Biochemist: How does a small helical protein grip a surface where greasy methionines and an isoleucine lie among acidic side chains? The target is an MPN domain-containing protein from Candidatus Verstraetearchaeota, possibly just one domain of it.

Target: MFKQVQISRDALEAFLEMCREMYPNENIMLIRGKIKGDKAVVSEFLIPPFSTYGKGFSGFSTHMIPFDLSIIGVAHSHPSGNASPSTEDLNYFYGRLMIIAGWPYAERDIRAYNSKGERLDITIL

Starting minibinder: DELKKYVKEFEELYKKLKEKFKKKGNPKLYHIAKVLRKIFKRAVKKKNEGKAAYLFRQLKRLAEQ

This is the structural model for those sequences.
Amino acid sequence: MFKQVQISRDALEAFLEMCREMYPNENIMLIRGKIKGDKAVVSEFLIPPFSTYGKGFSGFSTHMIPFDLSIIGVAHSHPSGNASPSTEDLNYFYGRLMIIAGWPYAERDIRAYNSKGERLDITIL
Amino acid sequence: DELKKYVKEFEELYKKLKEKFKKKGNPKLYHIAKVLRKIFKRAVKKKNEGKAAYLFRQLKRLAEQ
């Protein structure tokens, strides 16, 4: 079970800027990365395919995510500011990593969780 | 320089996507493209070549839809 998440600075900044521009709407993105030993290394946040916009997180459907081994999870924003996963977040958990950013979407407002809802450490690269 | 190349290529692709998403009636993807362009222009203003390149890759991925 990995315990640490390493995120590219350019990817993180772009994700947080997207969250700010989408406010008050939720921003939902796919996480591209690799699991290496005890670390998840996140390289990109990808805009989901249009086919994933339907039901769920204000129209997001995790079952429509294409099969791609480099997609290790889903990241989304909480306009409420609460970066803890809701019951719905856990019910629709995809992959091995969930990243949540809470308003106002600064670097300190991002949190990472495994599929059990346990918080993981984040290092920005 | 690499920033001028990214700006030219980004804007050319954005123009194509703007028309594509407007004609197909896809306002959500059009909105996302506009947000990507806004963030890209910010990165260029700050001379952040790495982030500009990253955002151009994201626009290219959006174009695959």

Structural biologist: It has to cover the nonpolar patches while giving nearby polar groups partners, here mainly through its second and third helices. All the structures and binding outcomes we discuss are computed, not measured.

Biochemist: The binder's terminal Q65 rests on target P49 and hydrogen-bonds to the backbone of P48 and F50. Might Q to L at position 65 be expected to weaken binding?

Structural biologist: No, it should bind better, and this variant becomes the current lead. Leucine gives up the hydrogen bonds but stays against P49. A nonpolar side chain probably suits the proline ring, while bonds at an exposed chain end may be worth little.

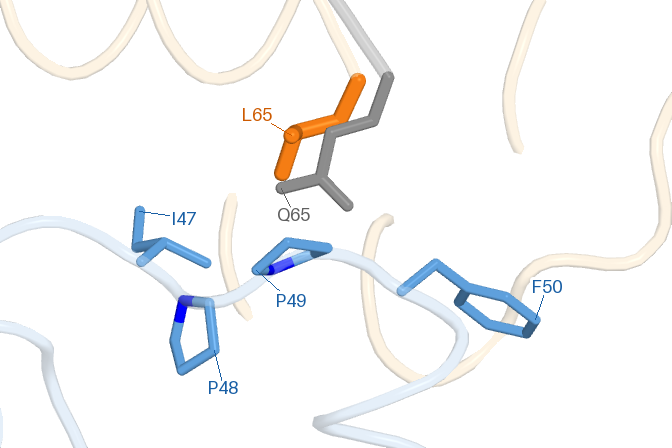
Q to L at position 65 beside target P48, P49 and F50, with the old side chain gray, the new one orange and target residues blue. The close-ups each come from a single predicted structure, whose polar contacts are dashed; the text counts only contacts that most of the models share.

Biochemist: In helix 3, binder Q58 hydrogen-bonds to target E44. Does Q to L at position 58 make the predicted binding less effective?

Structural biologist: Yes, much less. Leucine meets target I47, but the hydrogen bond is gone and the binder shifts. The glutamine may help hold the helix in register.

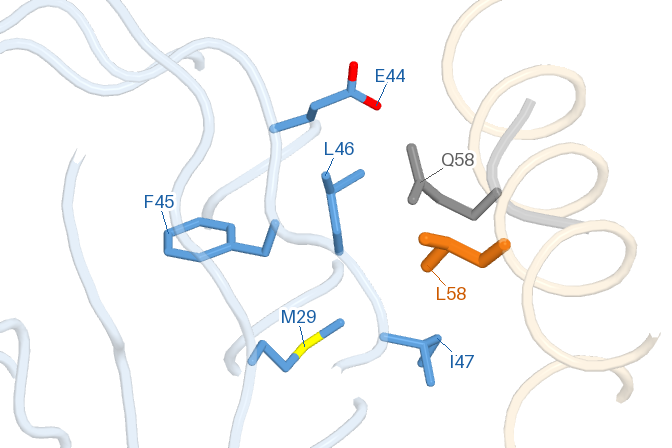
Q to L at position 58, near target E44 and I47.

Biochemist: V35, in binder helix 2, lies against target M18 and E21. Is V to I at position 35 worth synthesizing for tighter binding?

Structural biologist: Likely so: predicted binding improves, and the mutation joins L65 in the current lead. Isoleucine touches the same two residues, and its extra carbon plausibly fills the space more snugly. Binder L36 also regains a contact with target I47.

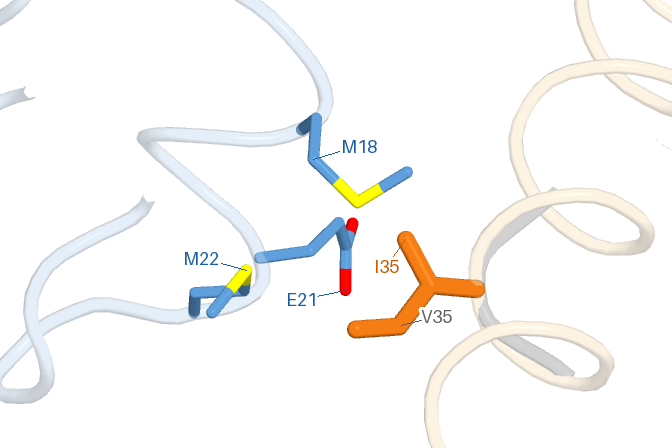
V to I at position 35, near target M18 and E21.

Biochemist: Binder K51 forms salt bridges with target E13 and E17. What does K to L at position 51 do to predicted affinity?

Structural biologist: It holds steady, so the lead keeps lysine. Leucine nestles against target D10, E13 and A14, and that packing may offset the lost charge pairs.

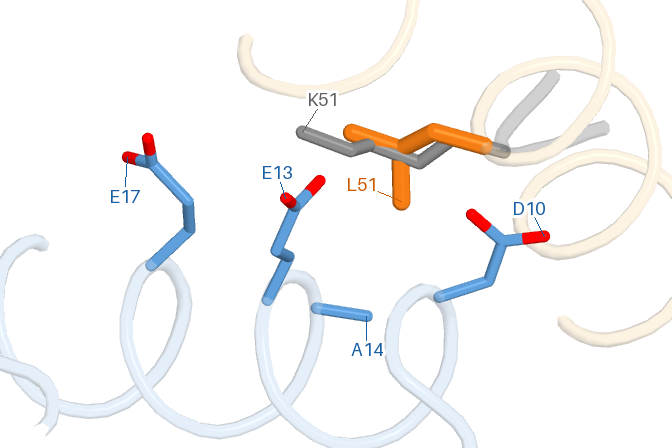
K to L at position 51, near target D10, E13, A14 and E17.

Biochemist: Binder R61 leans on target L46 and hydrogen-bonds to the I47 backbone. Should we expect poorer binding from R to A at position 61?

Structural biologist: No, it should be similar. Alanine only grazes L46, while binder I32 and L65 pick up contacts. Either those compensate or the arginine contributes little.

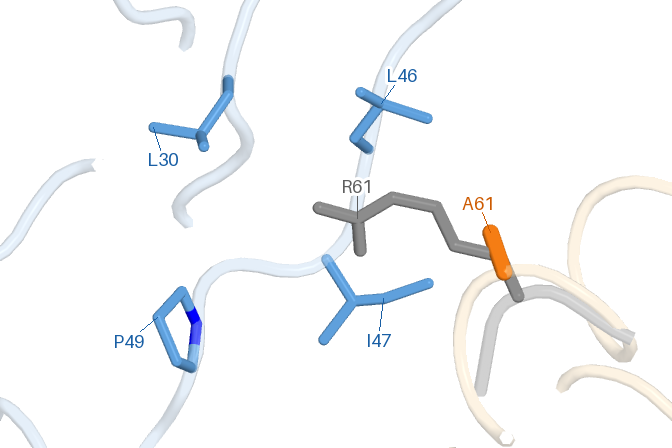
R to A at position 61, near target L46 and I47.

Biochemist: The lead's L65 sits on target P49. Does L to F at position 65 make the binder less effective in the predictions?

Structural biologist: No, it is predicted to be equally effective, and leucine stays. The ring spreads across target I47 through F50, but covering the proline seems to be enough.

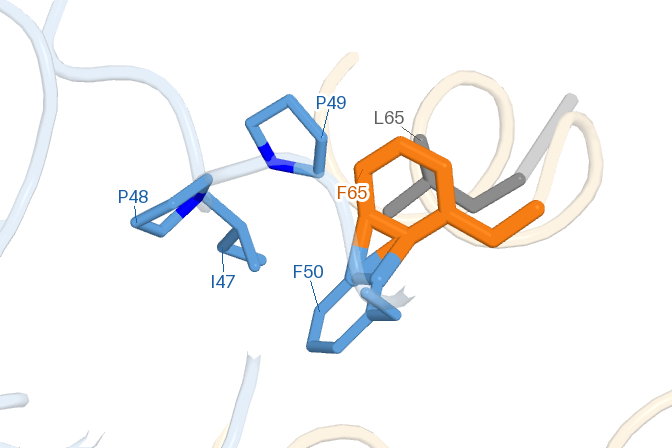
L to F at position 65, near target I47, P48, P49 and F50.

Biochemist: Binder Y54 contacts target A11, A14 and E44 and hydrogen-bonds to the F45 backbone. Would Y to H at position 54 be worth making?

Structural biologist: No, it is predicted to bind far worse. Histidine keeps A11 and E44 but loses A14 and the backbone bond, and binder Q58 lets go of E44. Tyrosine's longer reach probably lets it pack and hydrogen-bond at once.

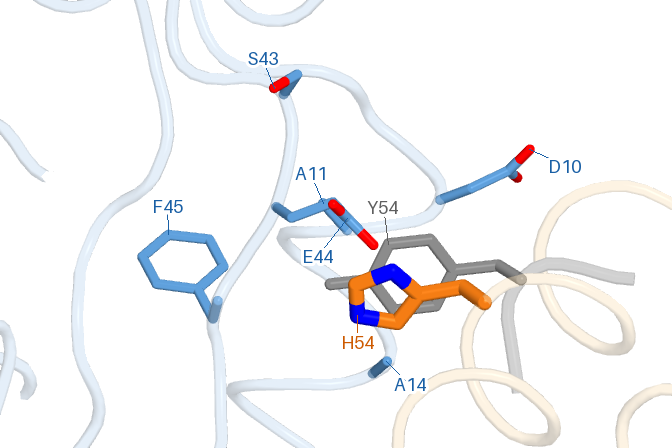
Y to H at position 54, near target A11, A14, E44 and F45.

Biochemist: Binder K28, early in helix 2, rests on target Y53. Describe the change in predicted affinity from K to I at position 28.

Structural biologist: There is essentially none. Isoleucine keeps Y53 and adds target S51. Lysine's own carbon chain may already provide what packing is useful here.

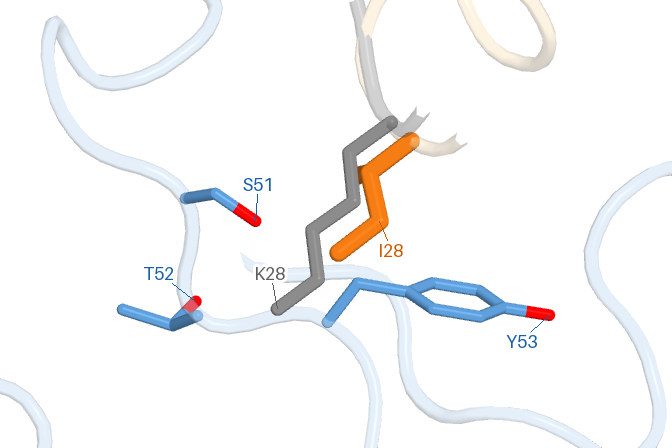
K to I at position 28, near target S51 and Y53.

Biochemist: Back to binder R61, against target L46 and the I47 backbone. Might R to F at position 61 be expected to bind more poorly?

Structural biologist: No, binding should be about the same. Phenylalanine keeps the L46 contact without the hydrogen bond, suggesting that bond is dispensable.

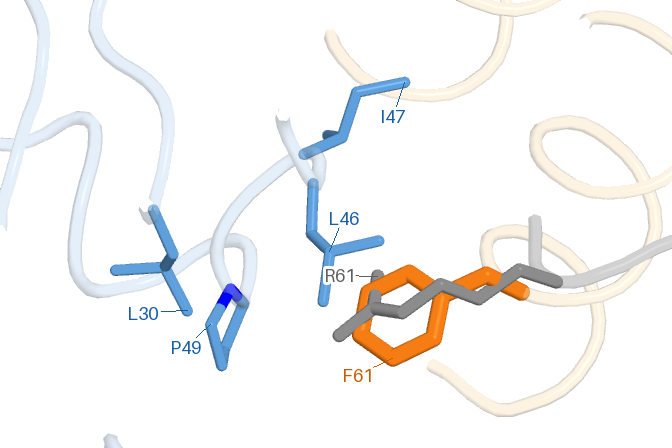
R to F at position 61, near target L46 and I47.

Biochemist: E2, in binder helix 1, makes no lasting contact with the target. Does E to I at position 2 reduce predicted binding?

Structural biologist: No, the prediction is much the same. Isoleucine finds no steady partner either, presumably because it lies away from the interface.

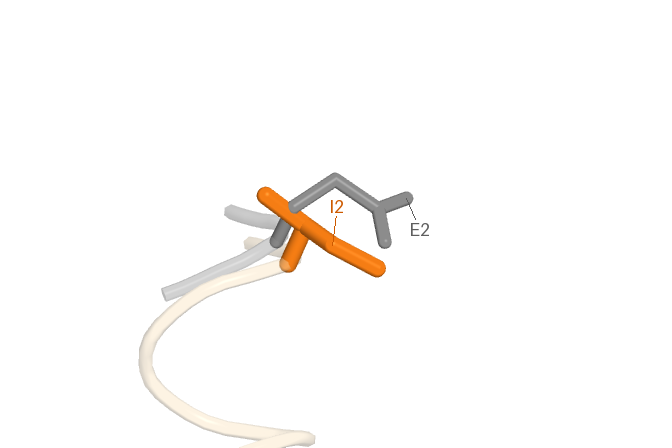
E to I at position 2, with no target residue near enough to draw.

Biochemist: Binder K28 still lies on target Y53. If I want tighter binding, is K to Y at position 28 worth synthesizing?

Structural biologist: Probably not; predicted binding looks unchanged. Like isoleucine, tyrosine touches target S51 and Y53, so this edge of the site appears tolerant.

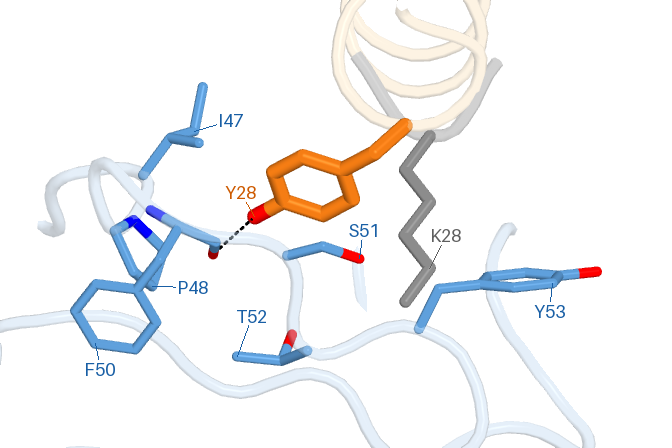
K to Y at position 28, near target S51 and Y53.

Biochemist: How does predicted affinity respond to R to Y at position 61, again replacing the arginine that meets target L46 and I47?

Structural biologist: It stays level. Tyrosine lies against both residues, yet fares like alanine and phenylalanine. Neither size nor charge seems decisive here, and the lead retains arginine.

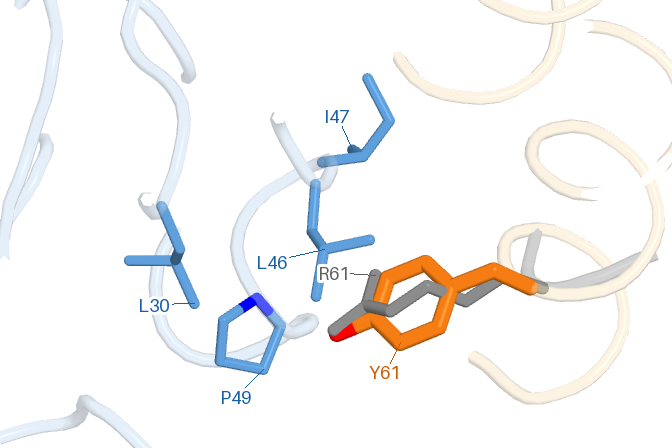
R to Y at position 61, near target L46 and I47.

Biochemist: Binder R57 only brushes target E44. Would you expect R to K at position 57 to weaken binding?

Structural biologist: No, similar binding is expected. Lysine keeps the positive charge and the same glancing contact, so there is probably little for the target to distinguish.

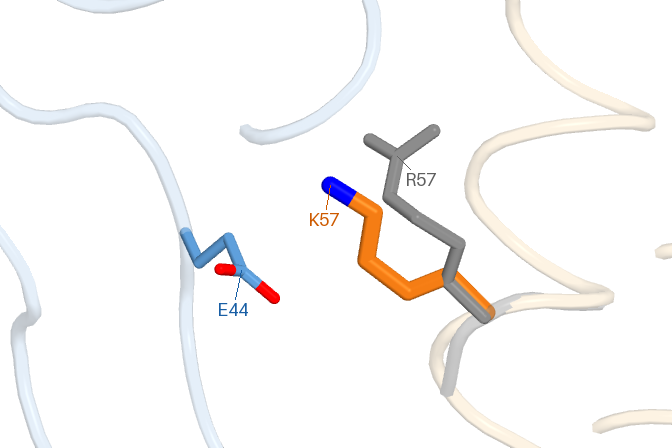
R to K at position 57, near target E44.

Biochemist: Return to binder Q58 and its hydrogen bond with target E44. Does Q to Y at position 58 leave the modelled binder less effective?

Structural biologist: Yes, predicted binding is far weaker. Tyrosine reaches target M29 and I47 but drops the bond to E44. Leucine loses it too, which suggests that extra packing cannot replace this polar link.

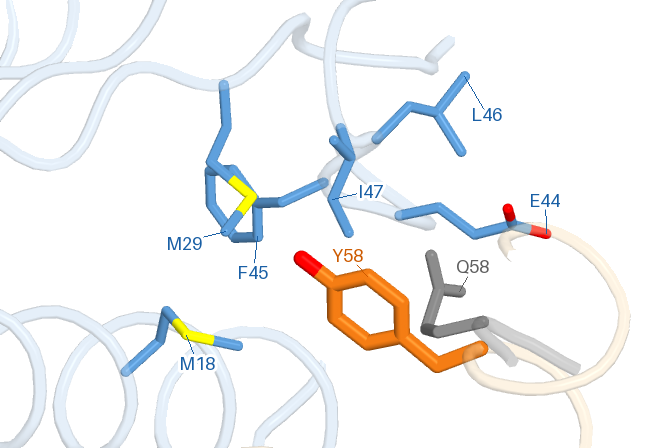
Q to Y at position 58, near target M29, E44 and I47.

Biochemist: I32, in binder helix 2, presses on target I47. Is I to V at position 32 worth making for affinity?

Structural biologist: Probably not, as the prediction hardly moves. Valine holds on to I47 and also touches target Y53, so a slightly smaller branched side chain apparently suffices.

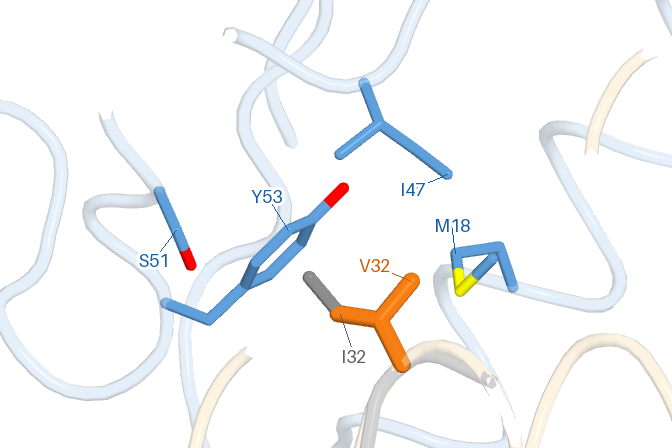
I to V at position 32, near target I47 and Y53.

Biochemist: Binder I39 lies across target E17 and M18. What happens to predicted affinity with I to N at position 39?

Structural biologist: It falls sharply. Asparagine keeps E17 but leaves M18, and binder R42 loses its salt bridge to target E21. A polar amide is likely a poor cover for methionine.

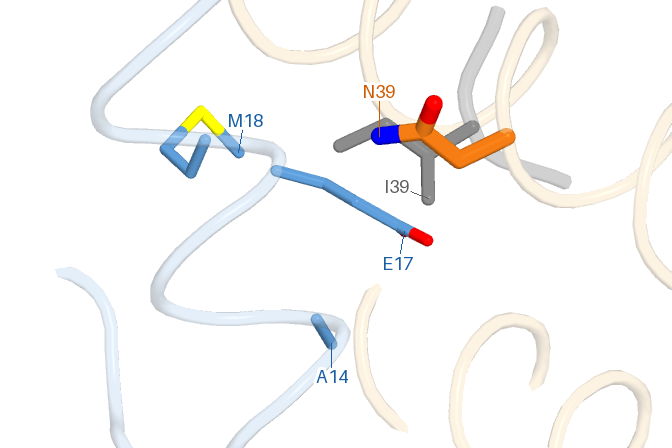
I to N at position 39, near target E17 and M18.

Biochemist: Binder L36 spans target M18 and I47. Might L to A at position 36 be expected to bind more poorly?

Structural biologist: Yes, much poorer binding is expected. Alanine scarcely reaches M18 and misses I47, probably leaving a gap in the nonpolar center of the interface.

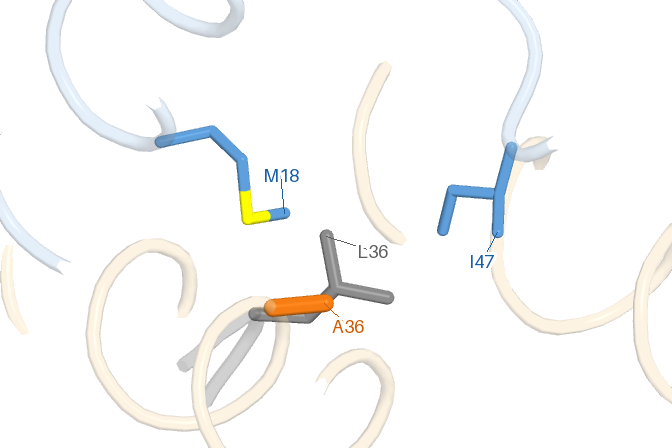
L to A at position 36, near target M18 and I47.

Biochemist: Which design comes out best overall?

Structural biologist: The one combining Q to L at position 65 with V to I at position 35. It is predicted to bind far better than the start, with a confidently modelled interface.

Final design: DELKKYVKEFEELYKKLKEKFKKKGNPKLYHIAKILRKIFKRAVKKKNEGKAAYLFRQLKRLAEL

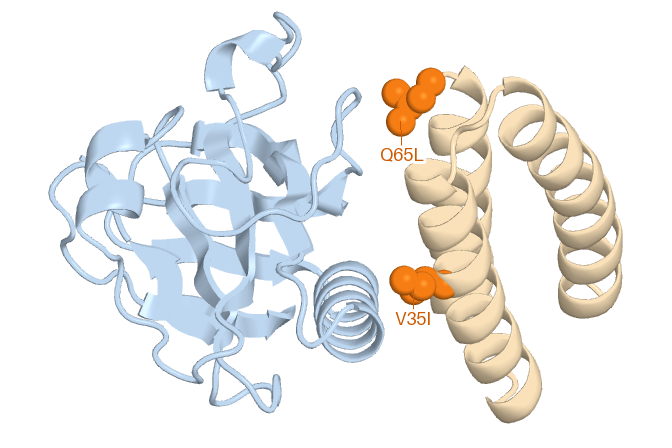
The final complex, with the target pale blue, the binder pale orange and side chains that differ from the start as orange spheres.

Biochemist: So what does this target want from a binder?

Structural biologist: The predictions favor substantial aliphatic side chains over target M18 and I47, supplied by binder I35, L36 and I39, with isoleucine or valine at position 32. They also favor a nonpolar residue at 65, leucine or phenylalanine, on target P49. Two hydrogen-bonding residues appear essential: binder Y54, reaching the target's F45 backbone, and binder Q58, paired with target E44.

Binder K38, R42 and K51 complement the target's acidic helix, although leucine serves as well at 51 and the other two are untested. Positions 2, 28, 57 and 61 tolerate the mutations tried, without predicted gain. Avoid shrinking L36, making position 39 polar, shortening Y54 to histidine, or trading the hydrogen bond of Q58 for nonpolar contact.